Student: The target is orotate phosphoribosyltransferase from Bdellovibrionales: MAMADTLIALGCVKFSPHEPFLYASGLKGPIYCDNRKILSHVAARELVAQLFTDMVKEWQSEGLEFDAVAGLATAGIPHATLLADRLKCPMIYIRSSAKEHGAKNQLEGDIKPGMRLLLIEDLVNQASSLEKACLAARQVETVPVGALAIVDYKMPQAIKILSNQGLVLKSLATFEDLVLAAERQQMFDQKAKDILMAWHNNPTQWSSDNSQRPT

The starting minibinder is: MRQFTDEEVEEIGREMDRYARRARRRGQGDQAVAALVKLAVALSQAGRLSAAHFIELHYVIKRN

The two are predicted to dock like this:
């Protein structure tokens, strides 16, 4: 709750339900979350590191065991670094793609078979990056044991993908948290909220509908 | 502009607690949390809070 209000107050989240954003995927959506602004705000960056630390310690009391944190390129890497520093644990990172001319695997660092990885991401929309990271990790015989994100949209397809990977994801804020925080801060009315929830329930159909009648 | 001292941040935290408790008794707890977060972010952006003080105030707000 308080983290979602913080992200809104920092200007990390923009809503445009009536003039949707065009995503790199080609799909349209009524929300844009850019947590990269956090890195420029020393206090906010430290807060994320502290909240992730608290989350890891609680999860460890519930049985989580890992050998290293692994930052997903690109936005997850800085947060993984800060978390690893607070935990005094090893860190690696996972590239978005393998270099064609260099090493074929996507994992960078001192990698050992059997190494258990806590994956760190900035934002989870469709979870394709987490899926690819899990596949890349297993290809070199490391073991993804969990994931953290600053924001998890909890999109239906992402939930399915993470379940298929056997990967538990914990987050500092969800899509619902962001919508409620923005509503508390009077950023939109009930009509806009209805549009946001409709998109969240079926983003592909929503995008198709808005390509033909974008109003 | 100078950062608040430890003592000043403690007083700000106590005032935030009092404000949030009063708002909860009036059924306005969620609005109070949102307002207090907005204030803490504004103070941080104005250079008035160290990272440690910002985190401290975040936990004060979160527990309400």
């Amino acid at each position: 709750m308080a983290m979602a209000d913080t992200l809104i107050a920092l200007g990390c989240v923009k809503f445009s339900p009536h003039e949707p954003f065009l995503y790199a995927s080609g799909l349209k959506g009524p929300i844009y979350c850019d947590n990269r602004k956090i890195l420029s705000h020393v206090a906010a960056r430290e807060l994320v590191a502290q909240l992730f630390t608290d989350m890891v310690k609680e999860w460890q009391s519930e049985g989580l065991e890992f050998d290293a944190v692994a930052g997903l390129a690109t936005a997850g890497i800085p947060h993984a670094t800060l978390l690893a520093d607070r935990l005094k644990c090893p860190m690696i990172y996972i590239r978005s793609s393998a270099k064609e001319h260099g090493a074929k695997n996507q994992l960078e660092g001192d990698i050992k078979p059997g190494m258990r990885l806590l994956l760190i991401e900035d934002l989870v929309n469709q979870a394709s990056s987490l899926e690819k990271a899990c596949l890349a990790a297993r290809q070199v015989e490391t073991v993804p044991v969990g994931a953290l994100a600053i924001v998890d949209y909890k999109m239906p397809q992402a939930i399915k993908i993470l379940s298929n990977q056997g990967l538990v994801l914990k987050s500092l804020a969800t899509f619902e948290d962001l919508v409620l925080a923005a509503e508390r801060q009077q950023m939109f009315d009930q009509k806009a909220k209805d549009i946001l929830m409709a998109w969240h329930n079926n983003p592909t159909q929503w995008s198709s509908d808005n390509s033909q009648r974008p109003t | 502009m100078r950062q608040f001292t430890d003592e000043e941040v403690e007083e700000i935290g106590r005032e935030m607690d009092r404000y949030a408790r009063r708002a909860r008794r009036r059924g306005q707890g969620d609005q109070a949390v949102a307002a207090l977060v907005k204030l803490a972010v504004a103070l941080s952006q104005a250079g008035r809070l160290s990272a440690a003080h910002f985190i401290e105030l975040h936990y004060v707000i979160k527990r309400n």

Tutor: All structures and binding outcomes here are computed predictions, not measurements.

Student: What does p.Ala34Lys do? In the binder's second helix, Ala34 just grazes the target's Asp5, Arg184 and Gln185.

Tutor: The variant scores far below the starting design, and the model cannot place it reliably. Lysine could pair with Asp5, but it is probably too long for this spot, and Arg184 may repel it.

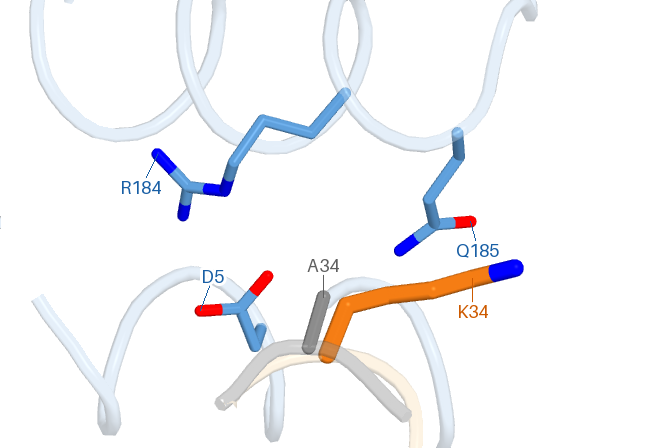
The p.Ala34Lys change near the target's Asp5, Arg184 and Gln185, with the old side chain gray, the new one orange and target residues blue. Here and below, any dashes link polar atoms that lie close in one sampled model; a bond that most other predictions lack is treated as absent in the text.

Student: And p.Phe54Met? Phe54, in the binder's third helix, rests against the target's Ala43 and Leu47.

Tutor: It ranks far lower than the starting design, with no dependable binding arrangement. Methionine is hydrophobic too, but its flexible chain may be a poor substitute for a rigid, flat ring.

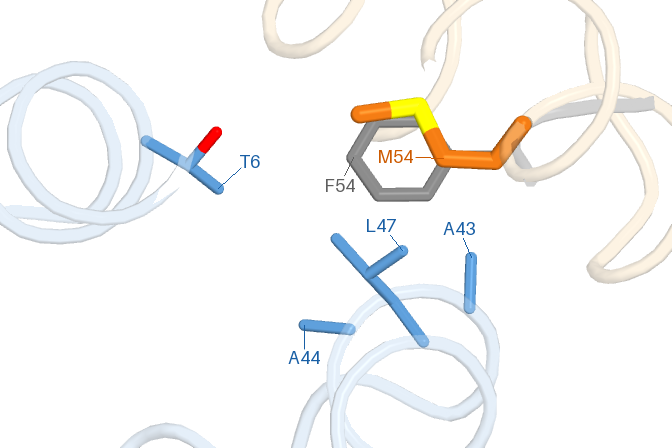
The p.Phe54Met variant laid onto the earlier pose, near the target's Thr6, Ala43, Ala44 and Leu47.

Student: What about p.Phe54Leu, facing the same two target residues?

Tutor: The calculation strongly disfavors it, and again the placement is uncertain. Leucine is shorter and branched, which suggests that this patch needs shape as well as hydrophobicity.

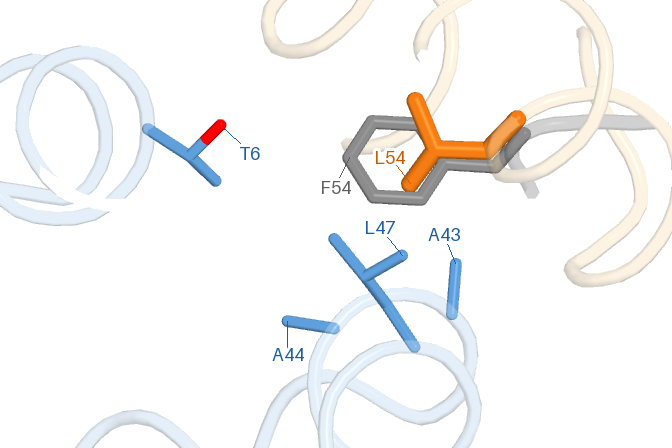
The p.Phe54Leu variant laid onto the earlier pose, near the target's Thr6, Ala43, Ala44 and Leu47.

Student: How does p.Ala34Ser fare, where alanine skims the target's Asp5, Arg184 and Gln185?

Tutor: It scores far above the starting design and becomes the incumbent. Ser34 hydrogen-bonds to both Asp5 and Arg184, and the binder's Val41 gains contact with the target's Thr6. A hydroxyl can donate and accept hydrogen bonds while adding little bulk, which likely suits a tight space between opposite charges.

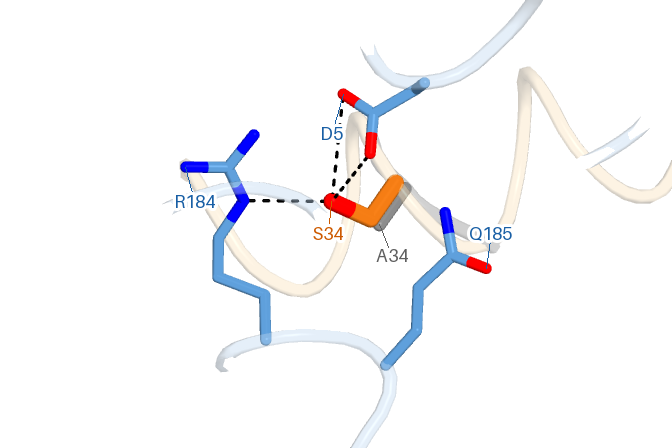
The p.Ala34Ser change beside the target's Asp5, Arg184 and Gln185.

Student: What happens with p.Asp30Pro? Asp30, early in the binder's second helix, only brushes the target's Met1 and Arg184.

Tutor: This ranks higher than the incumbent and is carried forward with Ser34. Pro30 lies against Arg184 and hydrogen-bonds to it through the backbone. Proline is often comfortable near the start of a helix, and its rigidity may hold the carbonyl in position.

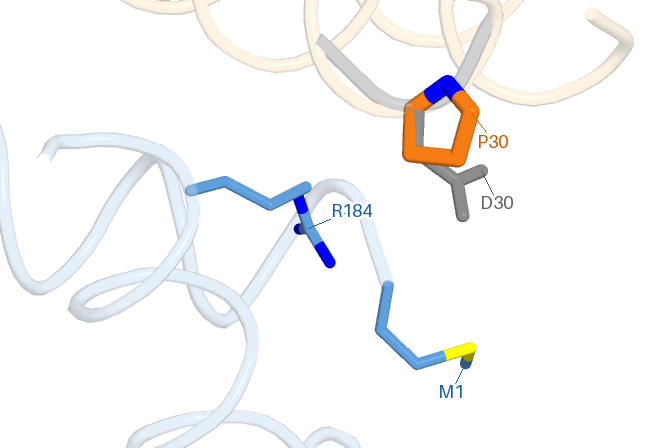
The p.Asp30Pro change beside the target's Met1 and Arg184.

Student: Now p.Tyr59Asn. The binder's Tyr59, in the third helix, leans on the target's Gln50 and Leu51 and hydrogen-bonds to Asp54.

Tutor: By the model, it is less likely to bind than the incumbent. Asn59 keeps no lasting contact with the target. It can form hydrogen bonds, but is probably too short and lacks a ring to offer Leu51.

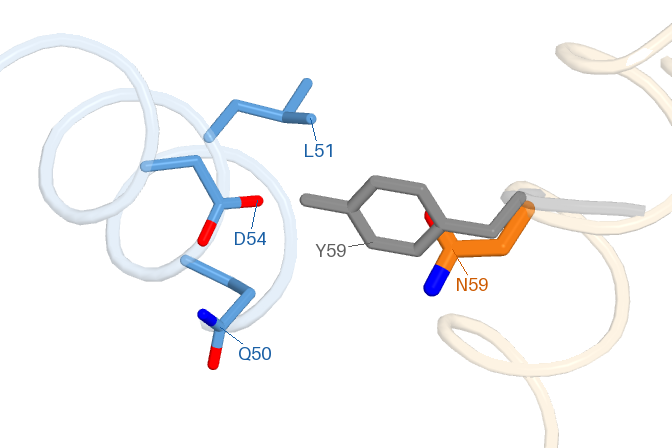
The p.Tyr59Asn change near the target's Gln50, Leu51 and Asp54.

Student: What does p.Phe54Trp do, replacing the ring that meets the target's Ala43 and Leu47?

Tutor: It scores below the incumbent. Trp54 keeps both partners and also reaches the target's Thr6, Leu10 and Ala44, so the contacts alone don't explain the drop. The larger ring may fit with some strain.

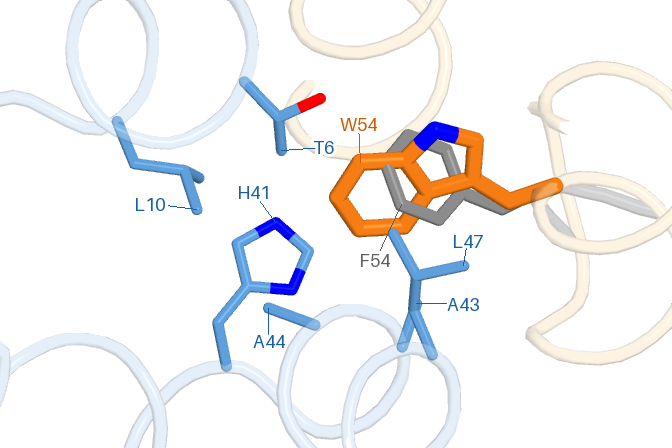
The p.Phe54Trp change among the target's Thr6, Leu10, His41, Ala43, Ala44 and Leu47.

Student: And p.His58Met? In the incumbent's third helix, His58 touches the target's Ala2 and Leu47.

Tutor: The calculation disfavors it. Met58 holds on to Leu47 but loses Ala2, although the binder's Tyr59 now also presses against the target's Asp54. A slender chain seems to bridge the two target helices less well than a ring.

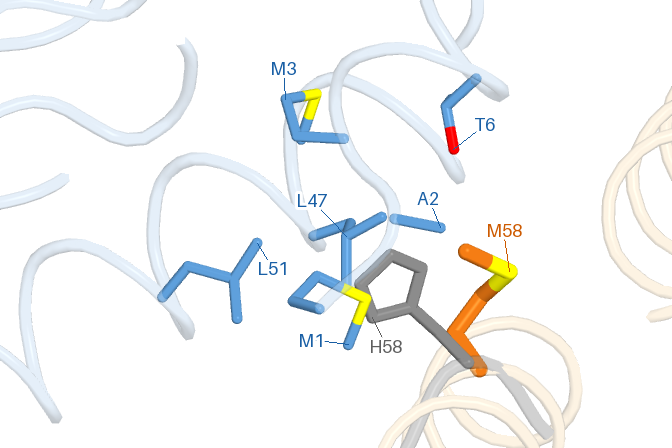
The p.His58Met change near the target's Met1, Ala2, Met3, Thr6, Leu47 and Leu51.

Student: How about p.His58Trp, replacing that same histidine beside the target's Ala2 and Leu47?

Tutor: That variant is more likely to bind, by the model, and takes over as incumbent. Trp58 covers the target's Ala2, Met3, Leu47 and Leu51 and hydrogen-bonds to Thr6. Its broad ring probably fills this hydrophobic patch while its NH finds a polar partner. Elsewhere, the binder's Gln45 meets the target's His41, and the binder's Ile55 loses the target's Gln50.

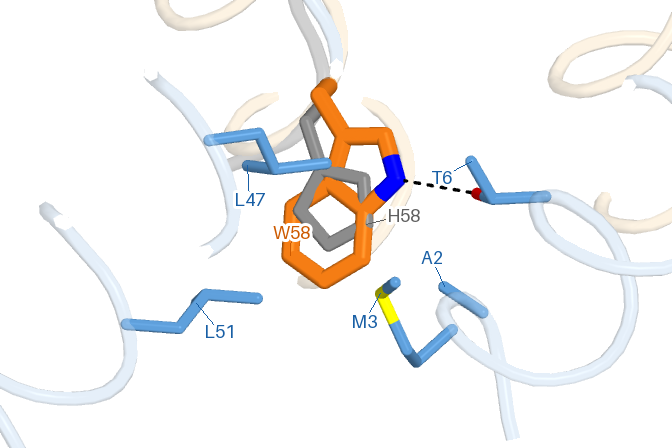
The p.His58Trp change among the target's Ala2, Met3, Thr6, Leu47 and Leu51.

Student: What comes of p.Ile55Phe? The binder's Ile55, also in the third helix, sits against the target's Glu46 and Leu47.

Tutor: It ranks lower than the incumbent. Phe55 keeps Leu47 and trades Glu46 for Gln50. The binder's Lys62 picks up the target's Ala2, but Tyr59 loses its hold on the target's Gln50, Leu51 and Asp54. The added bulk may disturb how this stretch of helix lies.

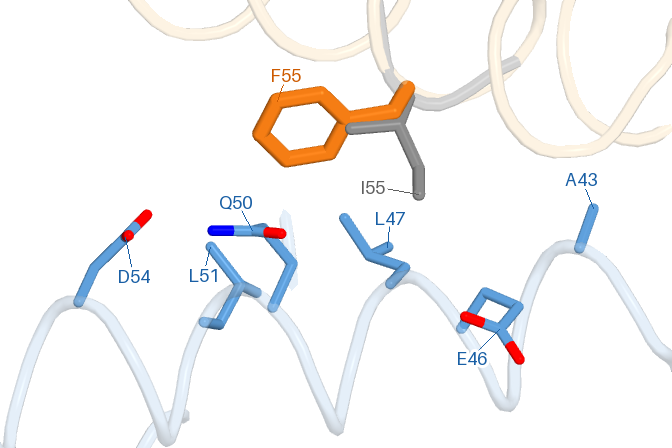
The p.Ile55Phe change near the target's Ala43, Glu46, Leu47, Gln50, Leu51 and Asp54.

Student: And p.Trp58Phe, given that Trp58 spans the target's Ala2, Met3, Leu47 and Leu51 and hydrogen-bonds to Thr6?

Tutor: The variant scores below the incumbent. Phe58 keeps the same hydrophobic partners, and the binder's Ile55 regains the target's Gln50, but the hydrogen bond to Thr6 is gone. That points to tryptophan's NH as useful, though ring size may also matter.

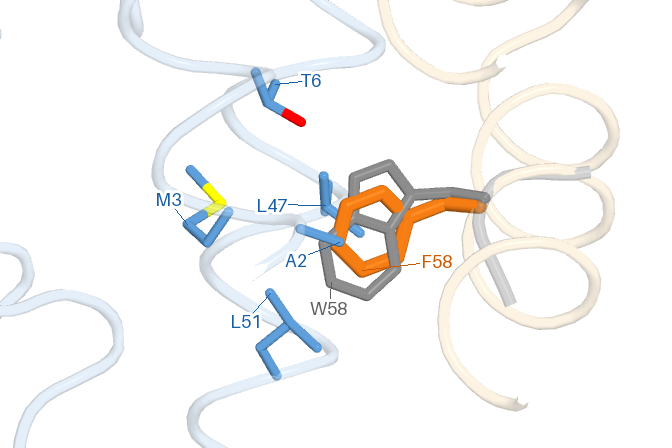
The p.Trp58Phe change among the target's Ala2, Met3, Thr6, Leu47 and Leu51.

Student: What does p.Tyr59His do, where tyrosine engages the target's Gln50, Leu51 and Asp54?

Tutor: It ranks about level with the incumbent, so Tyr59 stays. His59 makes only glancing contact with Leu51, so the contacts don't account for the tie. The hydrogen bond to Asp54 appears dispensable, and an aromatic ring may be enough.

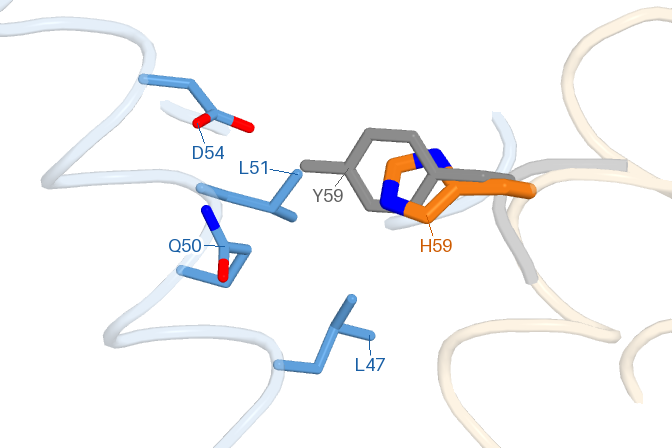
The p.Tyr59His change near the target's Leu47, Gln50, Leu51 and Asp54.

Student: What about p.Trp58Pro, replacing the ring set among the target's Ala2, Met3, Thr6, Leu47 and Leu51?

Tutor: By the model, it is far less likely to bind. Pro58 has no persistent target contact, and the binder shifts: its Val37 leaves the target's Ala2, and its Tyr59 stops resting on the target's Gln50 and Leu51. Besides removing the large ring, proline probably distorts the helix, since it lacks a backbone NH.

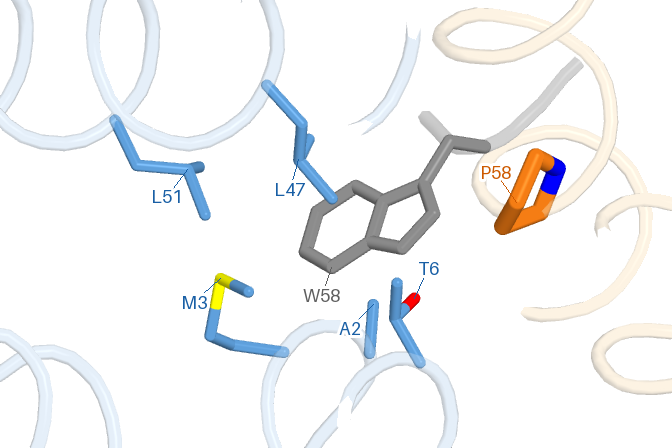
The p.Trp58Pro change near the target's Ala2, Met3, Thr6, Leu47 and Leu51.

Student: How does p.Val37Trp fare? Val37, in the binder's second helix, nestles against the target's Ala2, Asp5 and Thr6.

Tutor: It falls far below the incumbent in score, and no trustworthy complex emerges. The helices probably approach too closely here to admit tryptophan.

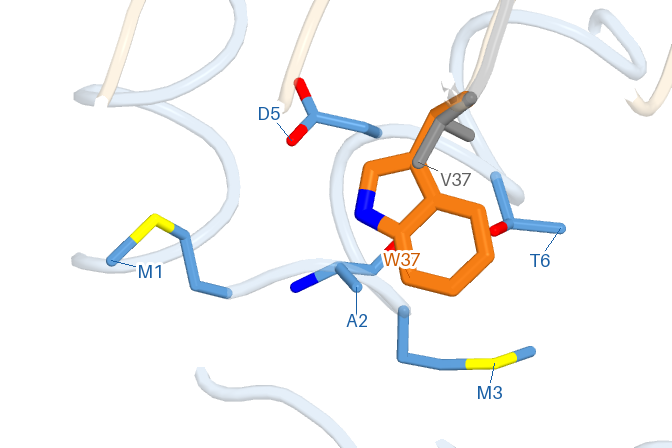
The p.Val37Trp variant laid onto the earlier pose, near the target's Met1, Ala2, Met3, Asp5 and Thr6.

Student: And p.Phe54Tyr, adding a hydroxyl to the ring against the target's Ala43 and Leu47?

Tutor: It is disfavored by the calculation. Tyr54 touches the same residues, so the contacts offer no clear reason. The hydroxyl may sit in nonpolar surroundings without a hydrogen-bond partner.

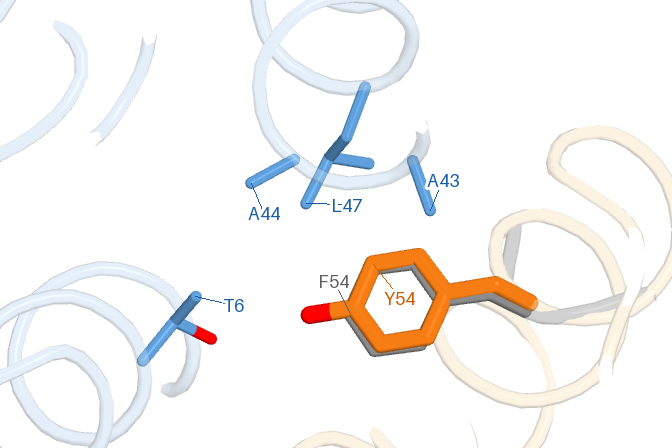
The p.Phe54Tyr change near the target's Thr6, Ala43, Ala44 and Leu47.

Student: What happens with p.Tyr59Asp, replacing the tyrosine that reaches the target's Gln50, Leu51 and Asp54?

Tutor: The variant ranks lower than the incumbent. Asp59 makes no stable contact with the target. Like asparagine, it is short and has no ring, and its charge may also be repelled by the target's Asp54.

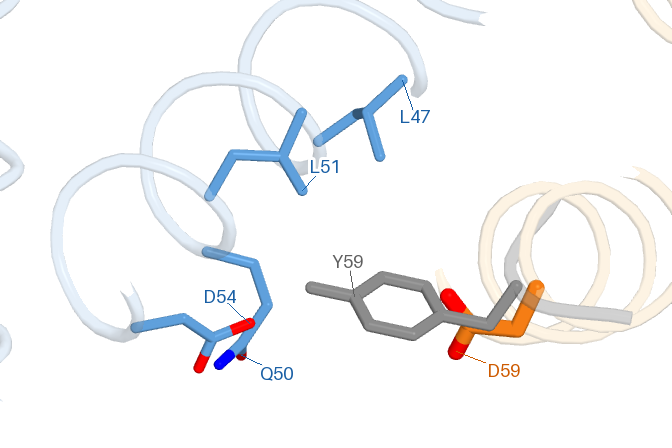
The p.Tyr59Asp change near the target's Leu47, Gln50, Leu51 and Asp54.

Student: And p.Val37Asn, where valine meets the target's Ala2, Asp5 and Thr6?

Tutor: It scores far below the incumbent. Asn37 only grazes Asp5, and the binder's Tyr59 loses the target's Leu51. Asparagine is close to valine in size but polar, so this position seems to need a side chain that is both compact and hydrophobic.

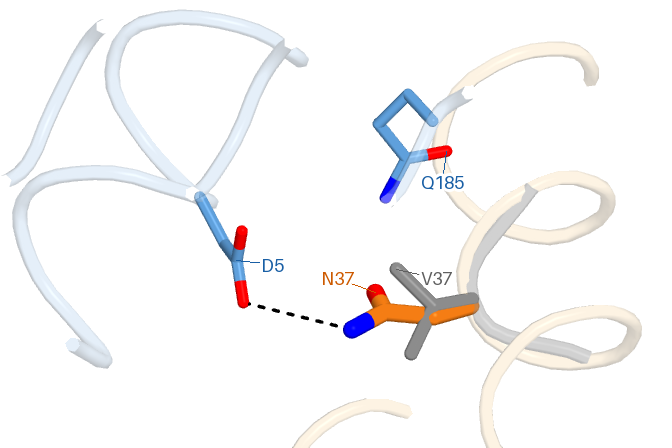
The p.Val37Asn change near the target's Asp5 and Gln185, with the old binder laid onto the new pose.

Student: Which design is best overall?

Tutor: The one carrying p.Asp30Pro/p.Ala34Ser/p.His58Trp, which ranks far higher than the start and has a confidently predicted interface. Its sequence is: MRQFTDEEVEEIGREMDRYARRARRRGQGPQAVSALVKLAVALSQAGRLSAAHFIELWYVIKRN

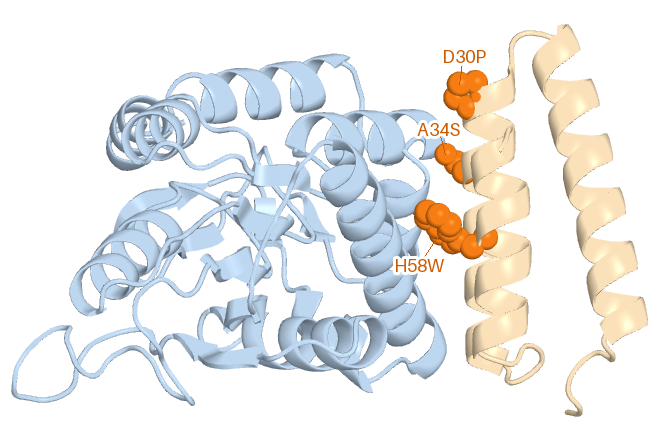
The whole final complex, with the target pale blue, the binder pale orange and the side chains that differ from the start as orange spheres.

Student: So what does this target want from a binder?

Tutor: The predictions favor two helices with closely fitted side chains. On the binder's second helix, they favor proline at 30 against the target's Arg184, a small hydroxyl at 34 bridging the target's Asp5 and Arg184, and compact, hydrophobic valine at 37.

On the third helix, they favor phenylalanine at 54 over the target's Ala43 and Leu47, isoleucine over phenylalanine at 55, and tryptophan at 58, covering the hydrophobic patch and hydrogen-bonding to the target's Thr6. Tyrosine or histidine serves at 59. The binder's Val41, Gln45 and Ala51 also make contact, but are not varied here.

The predictions disfavor lysine at 34, a bulky or polar residue at 37, every tested substitute for Phe54, methionine or especially proline at 58, and short polar side chains at 59. Touching more of the target does not by itself raise a design's rank.